# Side-chain changes in a minibinder against the thioesterase YbgC

An exposed β-strand edge poses an awkward chemical problem. Its backbone offers hydrogen bonds, but water satisfies those too, so a partner must also suit the surrounding side chains. On the acyl-CoA thioester hydrolase YbgC from an unclassified Candidatus Izimaplasma, those mix aromatic, aliphatic and charged groups. Every structure and binding outcome described here was computed, not measured.

Target sequence: MIHKKKLELRYSDSDQMGVVYHANYFSFFEQGRTEMLKAFGIDYYEIENRGFIFPVRDVNCTYLKSVRLGEEIYVVTSIVKITKVRIDFSHELVTSNNELKAKGNTSIISVRKNDFSIAKMDIYLPEVYALKDKIK

Starting binder, 78 residues: MSKRDKPDDLADIREMRERLEELLSEIMSEDGPFARPMTITTGGVTVSLKLKREDGVWTINMTFDYDADKREELAEDE

This is the structural model for those sequences.
Amino acid sequence: MIHKKKLELRYSDSDQMGVVYHANYFSFFEQGRTEMLKAFGIDYYEIENRGFIFPVRDVNCTYLKSVRLGEEIYVVTSIVKITKVRIDFSHELVTSNNELKAKGNTSIISVRKNDFSIAKMDIYLPEVYALKDKIK
Amino acid sequence: MSKRDKPDDLADIREMRERLEELLSEIMSEDGPFARPMTITTGGVTVSLKLKREDGVWTINMTFDYDADKREELAEDE
Repeated sequence: MIHKKKLELRYSDSDQMGVVYHANYFSFFEQGRTEMLKAFGIDYYEIENRGFIFPVRDVNCTYLKSVRLGEEIYVVTSIVKITKVRIDFSHELVTSNNELKAKGNTSIISVRKNDFSIAKMDIYLPEVYALKDKIK
Repeated sequence: MSKRDKPDDLADIREMRERLEELLSEIMSEDGPFARPMTITTGGVTVSLKLKREDGVWTINMTFDYDADKREELAEDE
């Protein structure tokens, strides 16, 4: 299960030399997983209105090559695993020529918005948990 | 158990992002091998950070703790 999103790089994403800030790569990963879930009918905004959010538990990034303002960059996102409480993603940042700039993984957890307590998705978000059947 | 008044969870995460960006910019300008565990806390958010540089390649690993109660049984639910 793979999703590809073109990123819109802005001047504020980069330093004065045109090199994209390393911390912004995590925002690119987030945009990728948000759009991927939306393509499967999962809308964070609707879920938040029901009282649930998905904060990051773990994230990593390997910075293979710098990204510069002006490059055509895509985030490629895959769902690796879904448990009752967690969604694990894989990410790649690539150019239009499939040059790999960075790779990483993110785990997000399902929690109640008001107190960050764990919210089991098989009970409270069954439509999200059902996506586990689409991972092959 | 953490209980938070609105609107601070996103603000804490945003502040943490800014602190991480400044820290990463300072550290990742260095040459040579690097490996250093660090812990950063902003509000109710704690990040355990591992920065590593091997063969000219940076890797970042971060684990976020939101003062949630124990999650030990999550491994068995998986």

The binder's third strand paired with the target strand running from Arg57 to Tyr63, with helices and loops making contacts nearby. Each variant was built on and compared with the reference, meaning the best design up to that point.

## W58M and F64D

Binder Trp58 lay against target Tyr63, and binder Phe64 against target Val56 and Arg57, both also pairing through the backbone. Replacing them with methionine and aspartate was predicted to destabilize the complex greatly. No reliable binding geometry emerged, perhaps because both ends of the strand lost an aromatic ring.

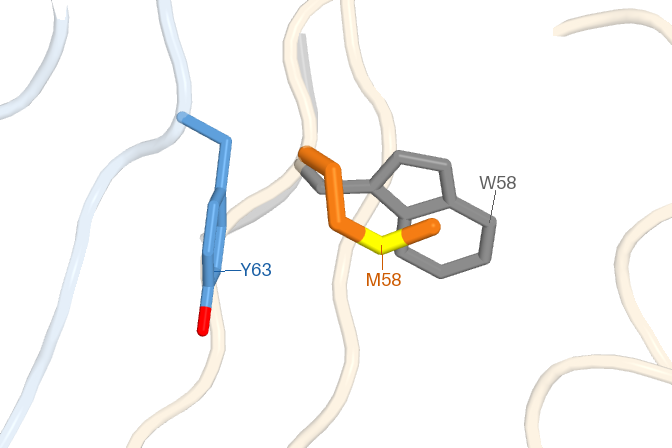
W58M beside target Tyr63, with the old side chain gray, the new one orange and target residues blue. Here and below, any dashes link polar atoms that lie close in one sampled model; a bond that most other predictions lack is treated as absent in the text.

## I60V and D77Y

Binder Ile60 touched target Phe26 and Tyr63, while Asp77 had no steady partner. The calculation had no preference for or against this pair. Valine preserved the contacts despite being a carbon shorter, and Tyr77 reached target Val85, Ile118 and Lys120 without evident benefit.

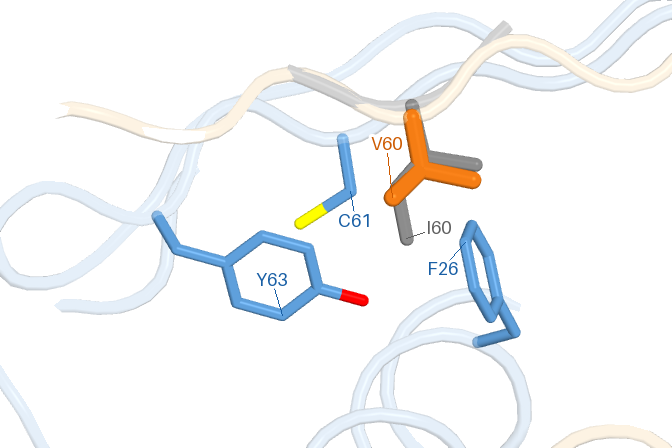
I60V with target Phe26, Cys61 and Tyr63.

## F64G and L74E

This variant removed the binder's Phe64 ring from target Val56 and Arg57, and charged position 74, where leucine met target Val85 and Ile118. It was strongly disfavored by the calculation. The binder shifted, Gly64 kept only its backbone pairing, and Glu74 merely grazed Val85. Lost nonpolar contact at either position could be responsible.

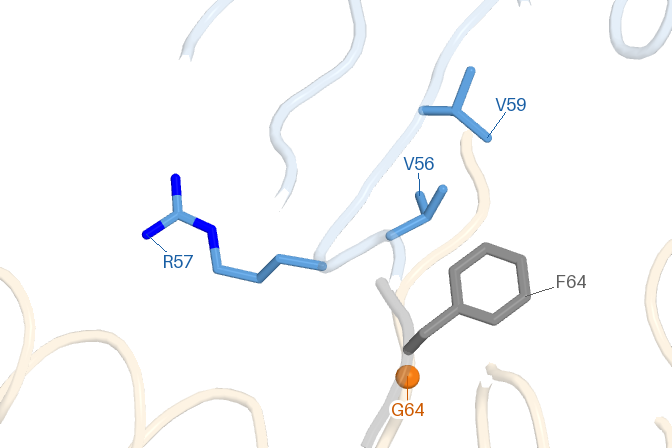
F64G with target Val56, Arg57 and Val59.

## F64T and R71I

Threonine replaced the binder's Phe64 over target Val56 and Arg57, and isoleucine replaced Arg71, which had no lasting contact. The complex was predicted to be destabilized. In a shifted pose, Thr64 hydrogen-bonded to the target backbone and Ile71 met target Arg57, Ile109 and Ile118. These gains apparently could not replace the ring.

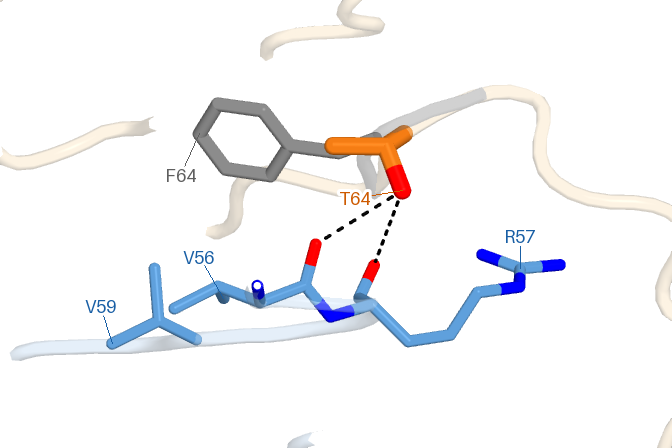
F64T with target Val56, Arg57 and Val59.

## I60R and F64V

Binder Ile60, against target Phe26 and Tyr63, became arginine, and Phe64, against target Val56 and Arg57, became valine. A large destabilization was predicted. The binder could not be placed reliably, plausibly because a long cation suited the aromatic patch poorly, valine covered too little, or both.

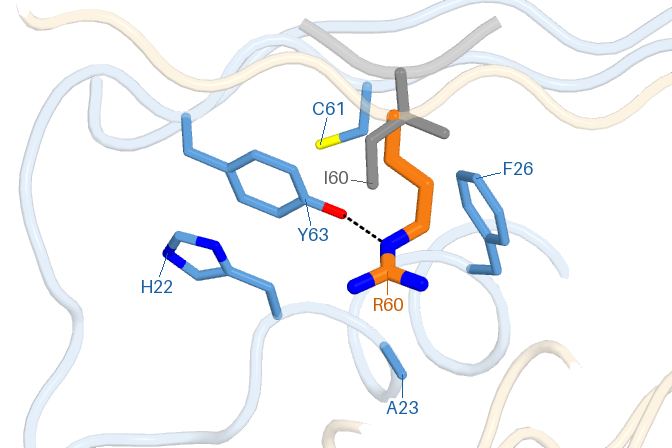
I60R among target His22, Ala23, Phe26, Cys61 and Tyr63.

## Y66F and A68V

Binder Tyr66 touched target Pro55, Val56 and Phe116 and hydrogen-bonded to the Val56 backbone; Ala68 made no steady contact. The calculation disfavored the pair. Phe66 retained Pro55 and Phe116 but lost Val56, while Val68 found no partner, making the missing hydroxyl the likelier cause.

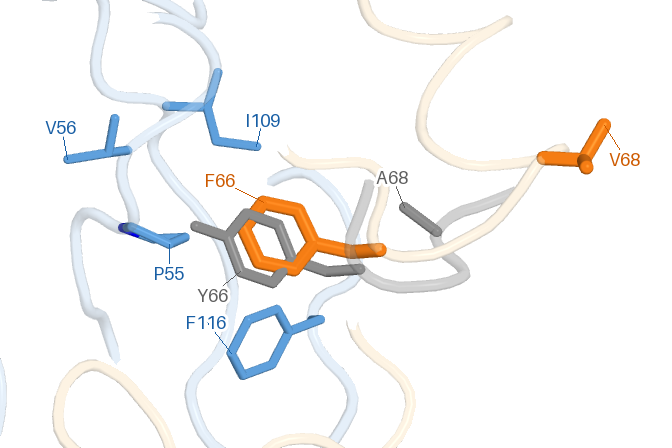
Y66F and A68V with target Pro55, Val56, Ile109 and Phe116.

## D31P and M62E

Binder Asp31 sat in a loop without a target partner, and Met62 rested on target Phe26 and Val59. Predicted stability was essentially unchanged. Pro31 made no contact, and Glu62 kept methionine's neighbors, possibly using its methylene groups to do so.

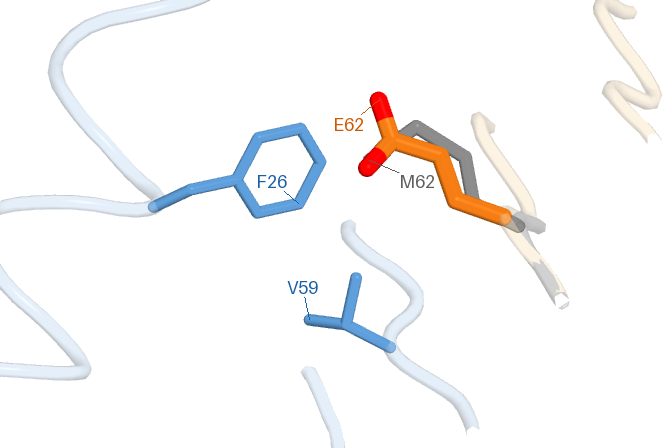
M62E with target Phe26 and Val59.

## K6Y and I60W

Binder Lys6, which brushed target Asn114, became tyrosine, and Ile60, beside target Phe26 and Tyr63, became tryptophan. The calculation heavily disfavored the variant. It found no dependable pose, and an indole too bulky for the space at position 60 was a reasonable suspect.

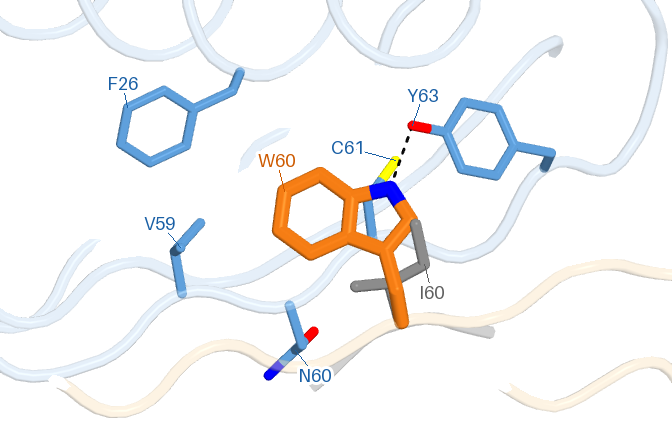
I60W with target Phe26, Val59, Asn60, Cys61 and Tyr63.

## F64Y and E73Q

Binder Phe64, over target Val56 and Arg57, gained a hydroxyl, and Glu73, without a steady contact, lost its charge. Together these changes were predicted to stabilize the complex, and the variant became the reference. Tyr64 kept the ring's contacts and Gln73 reached target Ile118. Binder Leu10 also picked up target Lys113 and Phe116, and binder Tyr66 added target Ile109. Broader coverage probably helped, though neither change could be credited alone.

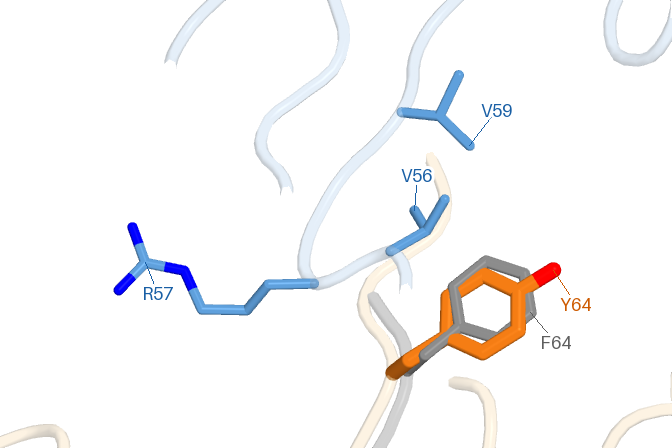
F64Y with target Val56, Arg57 and Val59.

## M28I and Y66I

Isoleucine replaced both binder Met28, which spanned target His22 and Tyr63, and Tyr66, which met target Pro55, Val56, Ile109 and Phe116. This was predicted to destabilize the complex severely. The binder moved, Ile28 held only His22, and Ile66 just skimmed target Arg57 and Ile109. The branched side chains seemed to lack the reach, and isoleucine could not supply tyrosine's hydrogen bond.

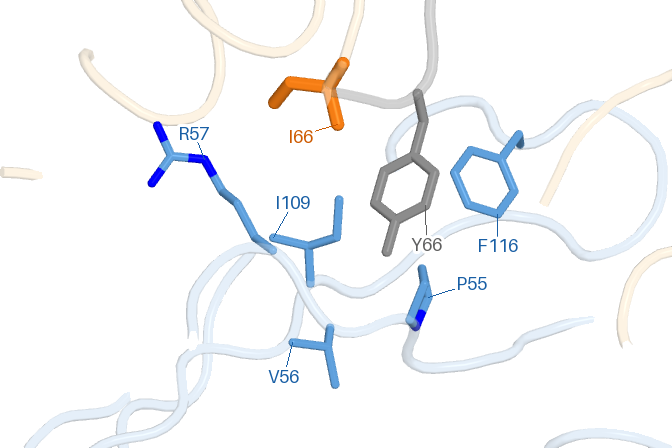
Y66I with target Pro55, Val56, Arg57, Ile109 and Phe116.

## I13R and M28L

In the binder's first helix, Ile13 touched target Phe116, and Met28 touched target His22 and Tyr63. The calculation strongly disfavored changing them. Arg13 left Phe116, as did binder Leu10, and Leu28 lost Tyr63, suggesting that the helix had loosened at both ends.

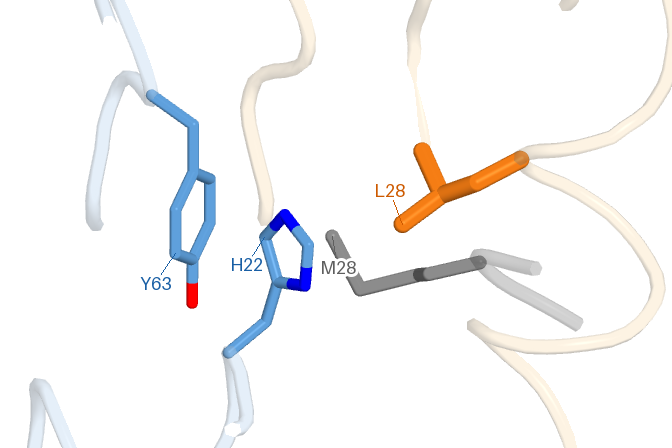
M28L with target His22 and Tyr63.

## L74Y and E78D

Binder Leu74 contacted target Arg57, Val85, Ile109 and Ile118, while Glu78 formed salt bridges with target Arg57 and Arg86. The variant was neither favored nor disfavored. Tyr74 kept both isoleucines and hydrogen-bonded to the target Phe116 backbone. The shorter Asp78 lost its bridges, but binder Asp77 took over Arg86. With the first helix also losing contacts, gains and losses may have canceled.

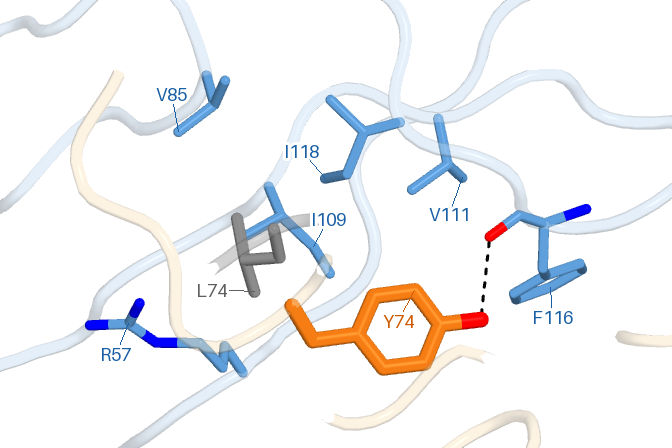
L74Y with target Arg57, Val85, Ile109, Val111, Phe116 and Ile118.

## I13T and E78P

Threonine replaced binder Ile13 at target Phe116, and proline replaced Glu78, the partner of target Arg57 and Arg86. The prediction was a destabilized complex. The binder shifted and neither new residue held a contact, so lost nonpolar contact, lost charge pairing or both may have mattered.

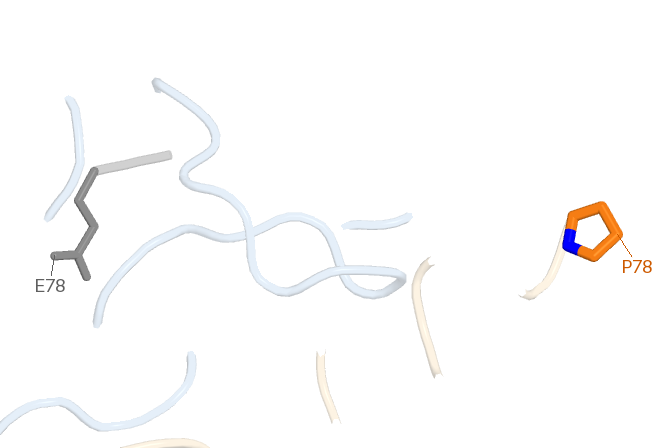
E78P, with the old binder laid onto the new pose and no target residue near enough to draw.

## D5E and M28L

Binder Asp5 had no steady partner, whereas Met28 bridged target His22 and Tyr63. The pair was disfavored by the calculation. Glu5 touched nothing consistently, and Leu28 again missed Tyr63, pointing to methionine's length as the useful feature.

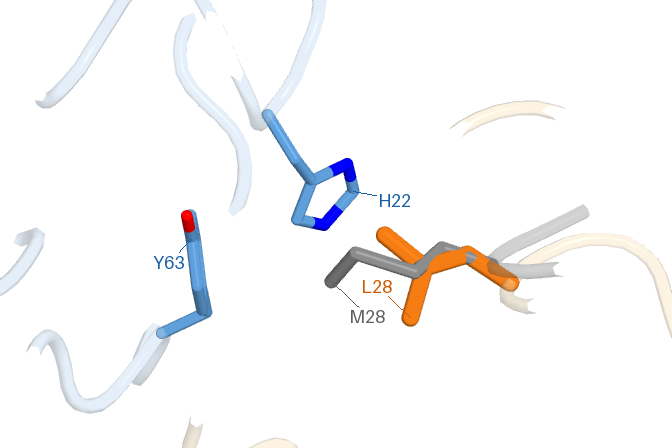
M28L alongside target His22 and Tyr63.

## M28E and Q73E

Glutamate replaced binder Met28, against target His22 and Tyr63, and Gln73, against target Ile118. The changes were predicted to destabilize the complex sharply. In the shifted pose, Glu73 still met Ile118 but Glu28 held nothing, probably because a carboxylate prefers water to that aromatic surface.

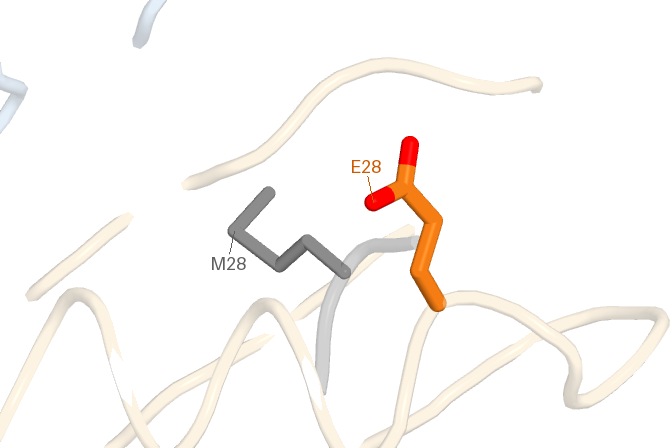
M28E, with the old binder overlaid on the new pose and no target residue close enough to show.

## D8A and V57I

Binder Asp8 lacked a steady contact, and Val57 lightly touched target Thr62, Tyr63 and Leu64. The calculation favored this variant, which became the reference. Ile57 remained peripheral, but Ala8 settled on target Phe116, which binder Asp9 and Leu10 left, and binder Pro7 met target Asp115. Removing a charge near Asp115 may have helped, although D8A was never tested alone.

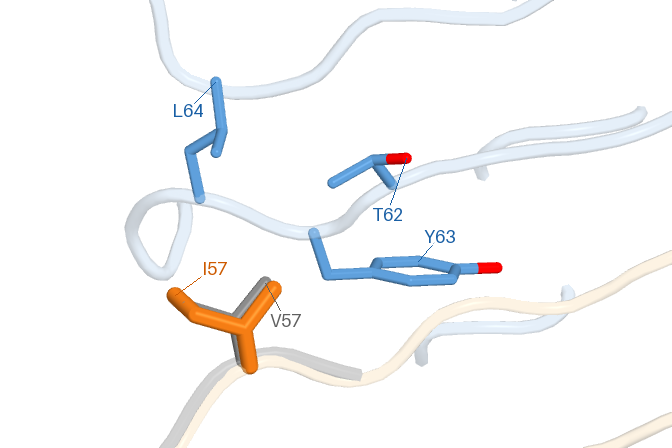
V57I with target Thr62, Tyr63 and Leu64.

## I60V and M62L

Binder Ile60 and Met62 shared target Phe26, also touching target Tyr63 and Val59, respectively. Changing them left predicted stability about where it was. Valine and leucine kept those contacts and the backbone pairing, as might be expected of similar nonpolar side chains.

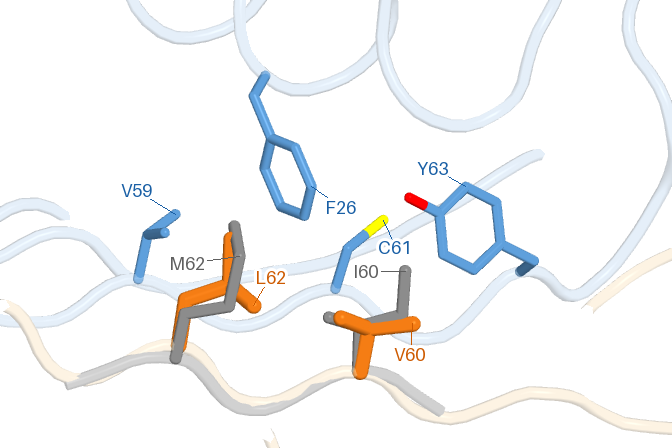
I60V and M62L with target Phe26, Val59, Cys61 and Tyr63.

## S25D and T39E

Binder Ser25 grazed target Tyr21, and Thr39, on the first strand, had no steady partner. The calculation was indifferent to the added acids. Asp25 leaned more fully on Tyr21 and Glu39 made no contact, both presumably remaining solvated.

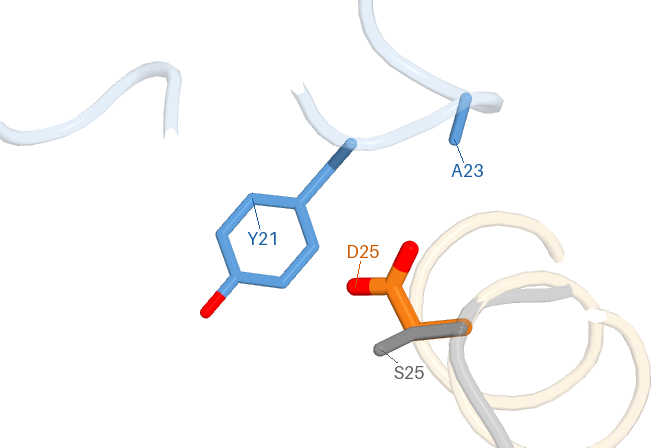
S25D with target Tyr21 and Ala23.

## What the target wanted from a binder

The best design carried F64Y, E73Q, D8A and V57I. It was predicted to stabilize the complex greatly relative to the start, with a confidently modelled interface.

Final binder: MSKRDKPADLADIREMRERLEELLSEIMSEDGPFARPMTITTGGVTVSLKLKREDGIWTINMTYDYDADKREQLAEDE

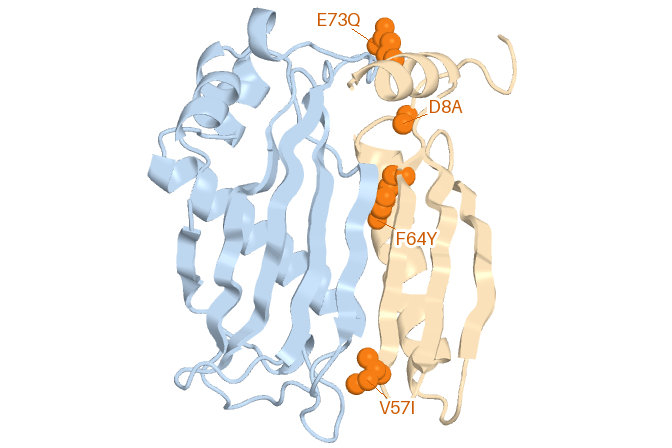
The final complex, with the target pale blue, the binder pale orange and side chains that differ from the start as orange spheres.

The predictions favored a paired strand with side chains fitted to the surface beside it. On the binder, that meant an aromatic ring at 64 over target Val56 and Arg57, compact isoleucine or valine at 60 against target Phe26, and tyrosine at 66 to bond with the target Val56 backbone. Binder Trp58 covered target Tyr63, though evidence for needing it was thin. Position 62 tolerated methionine, leucine and even glutamate.

Around the strand, the calculation favored binder Met28 reaching target His22 and Tyr63, and nonpolar residues at 8 and 13 against target Phe116. Leucine or tyrosine at 74 suited target Ile109 and Ile118, with a nearby binder acid for target Arg86.

Since changes always came in pairs, each warning is an inference. The predictions argued against small or acidic residues at 64, arginine or tryptophan at 60, losing the hydroxyl at 66, branched or charged residues at 28, and polar residues at 13.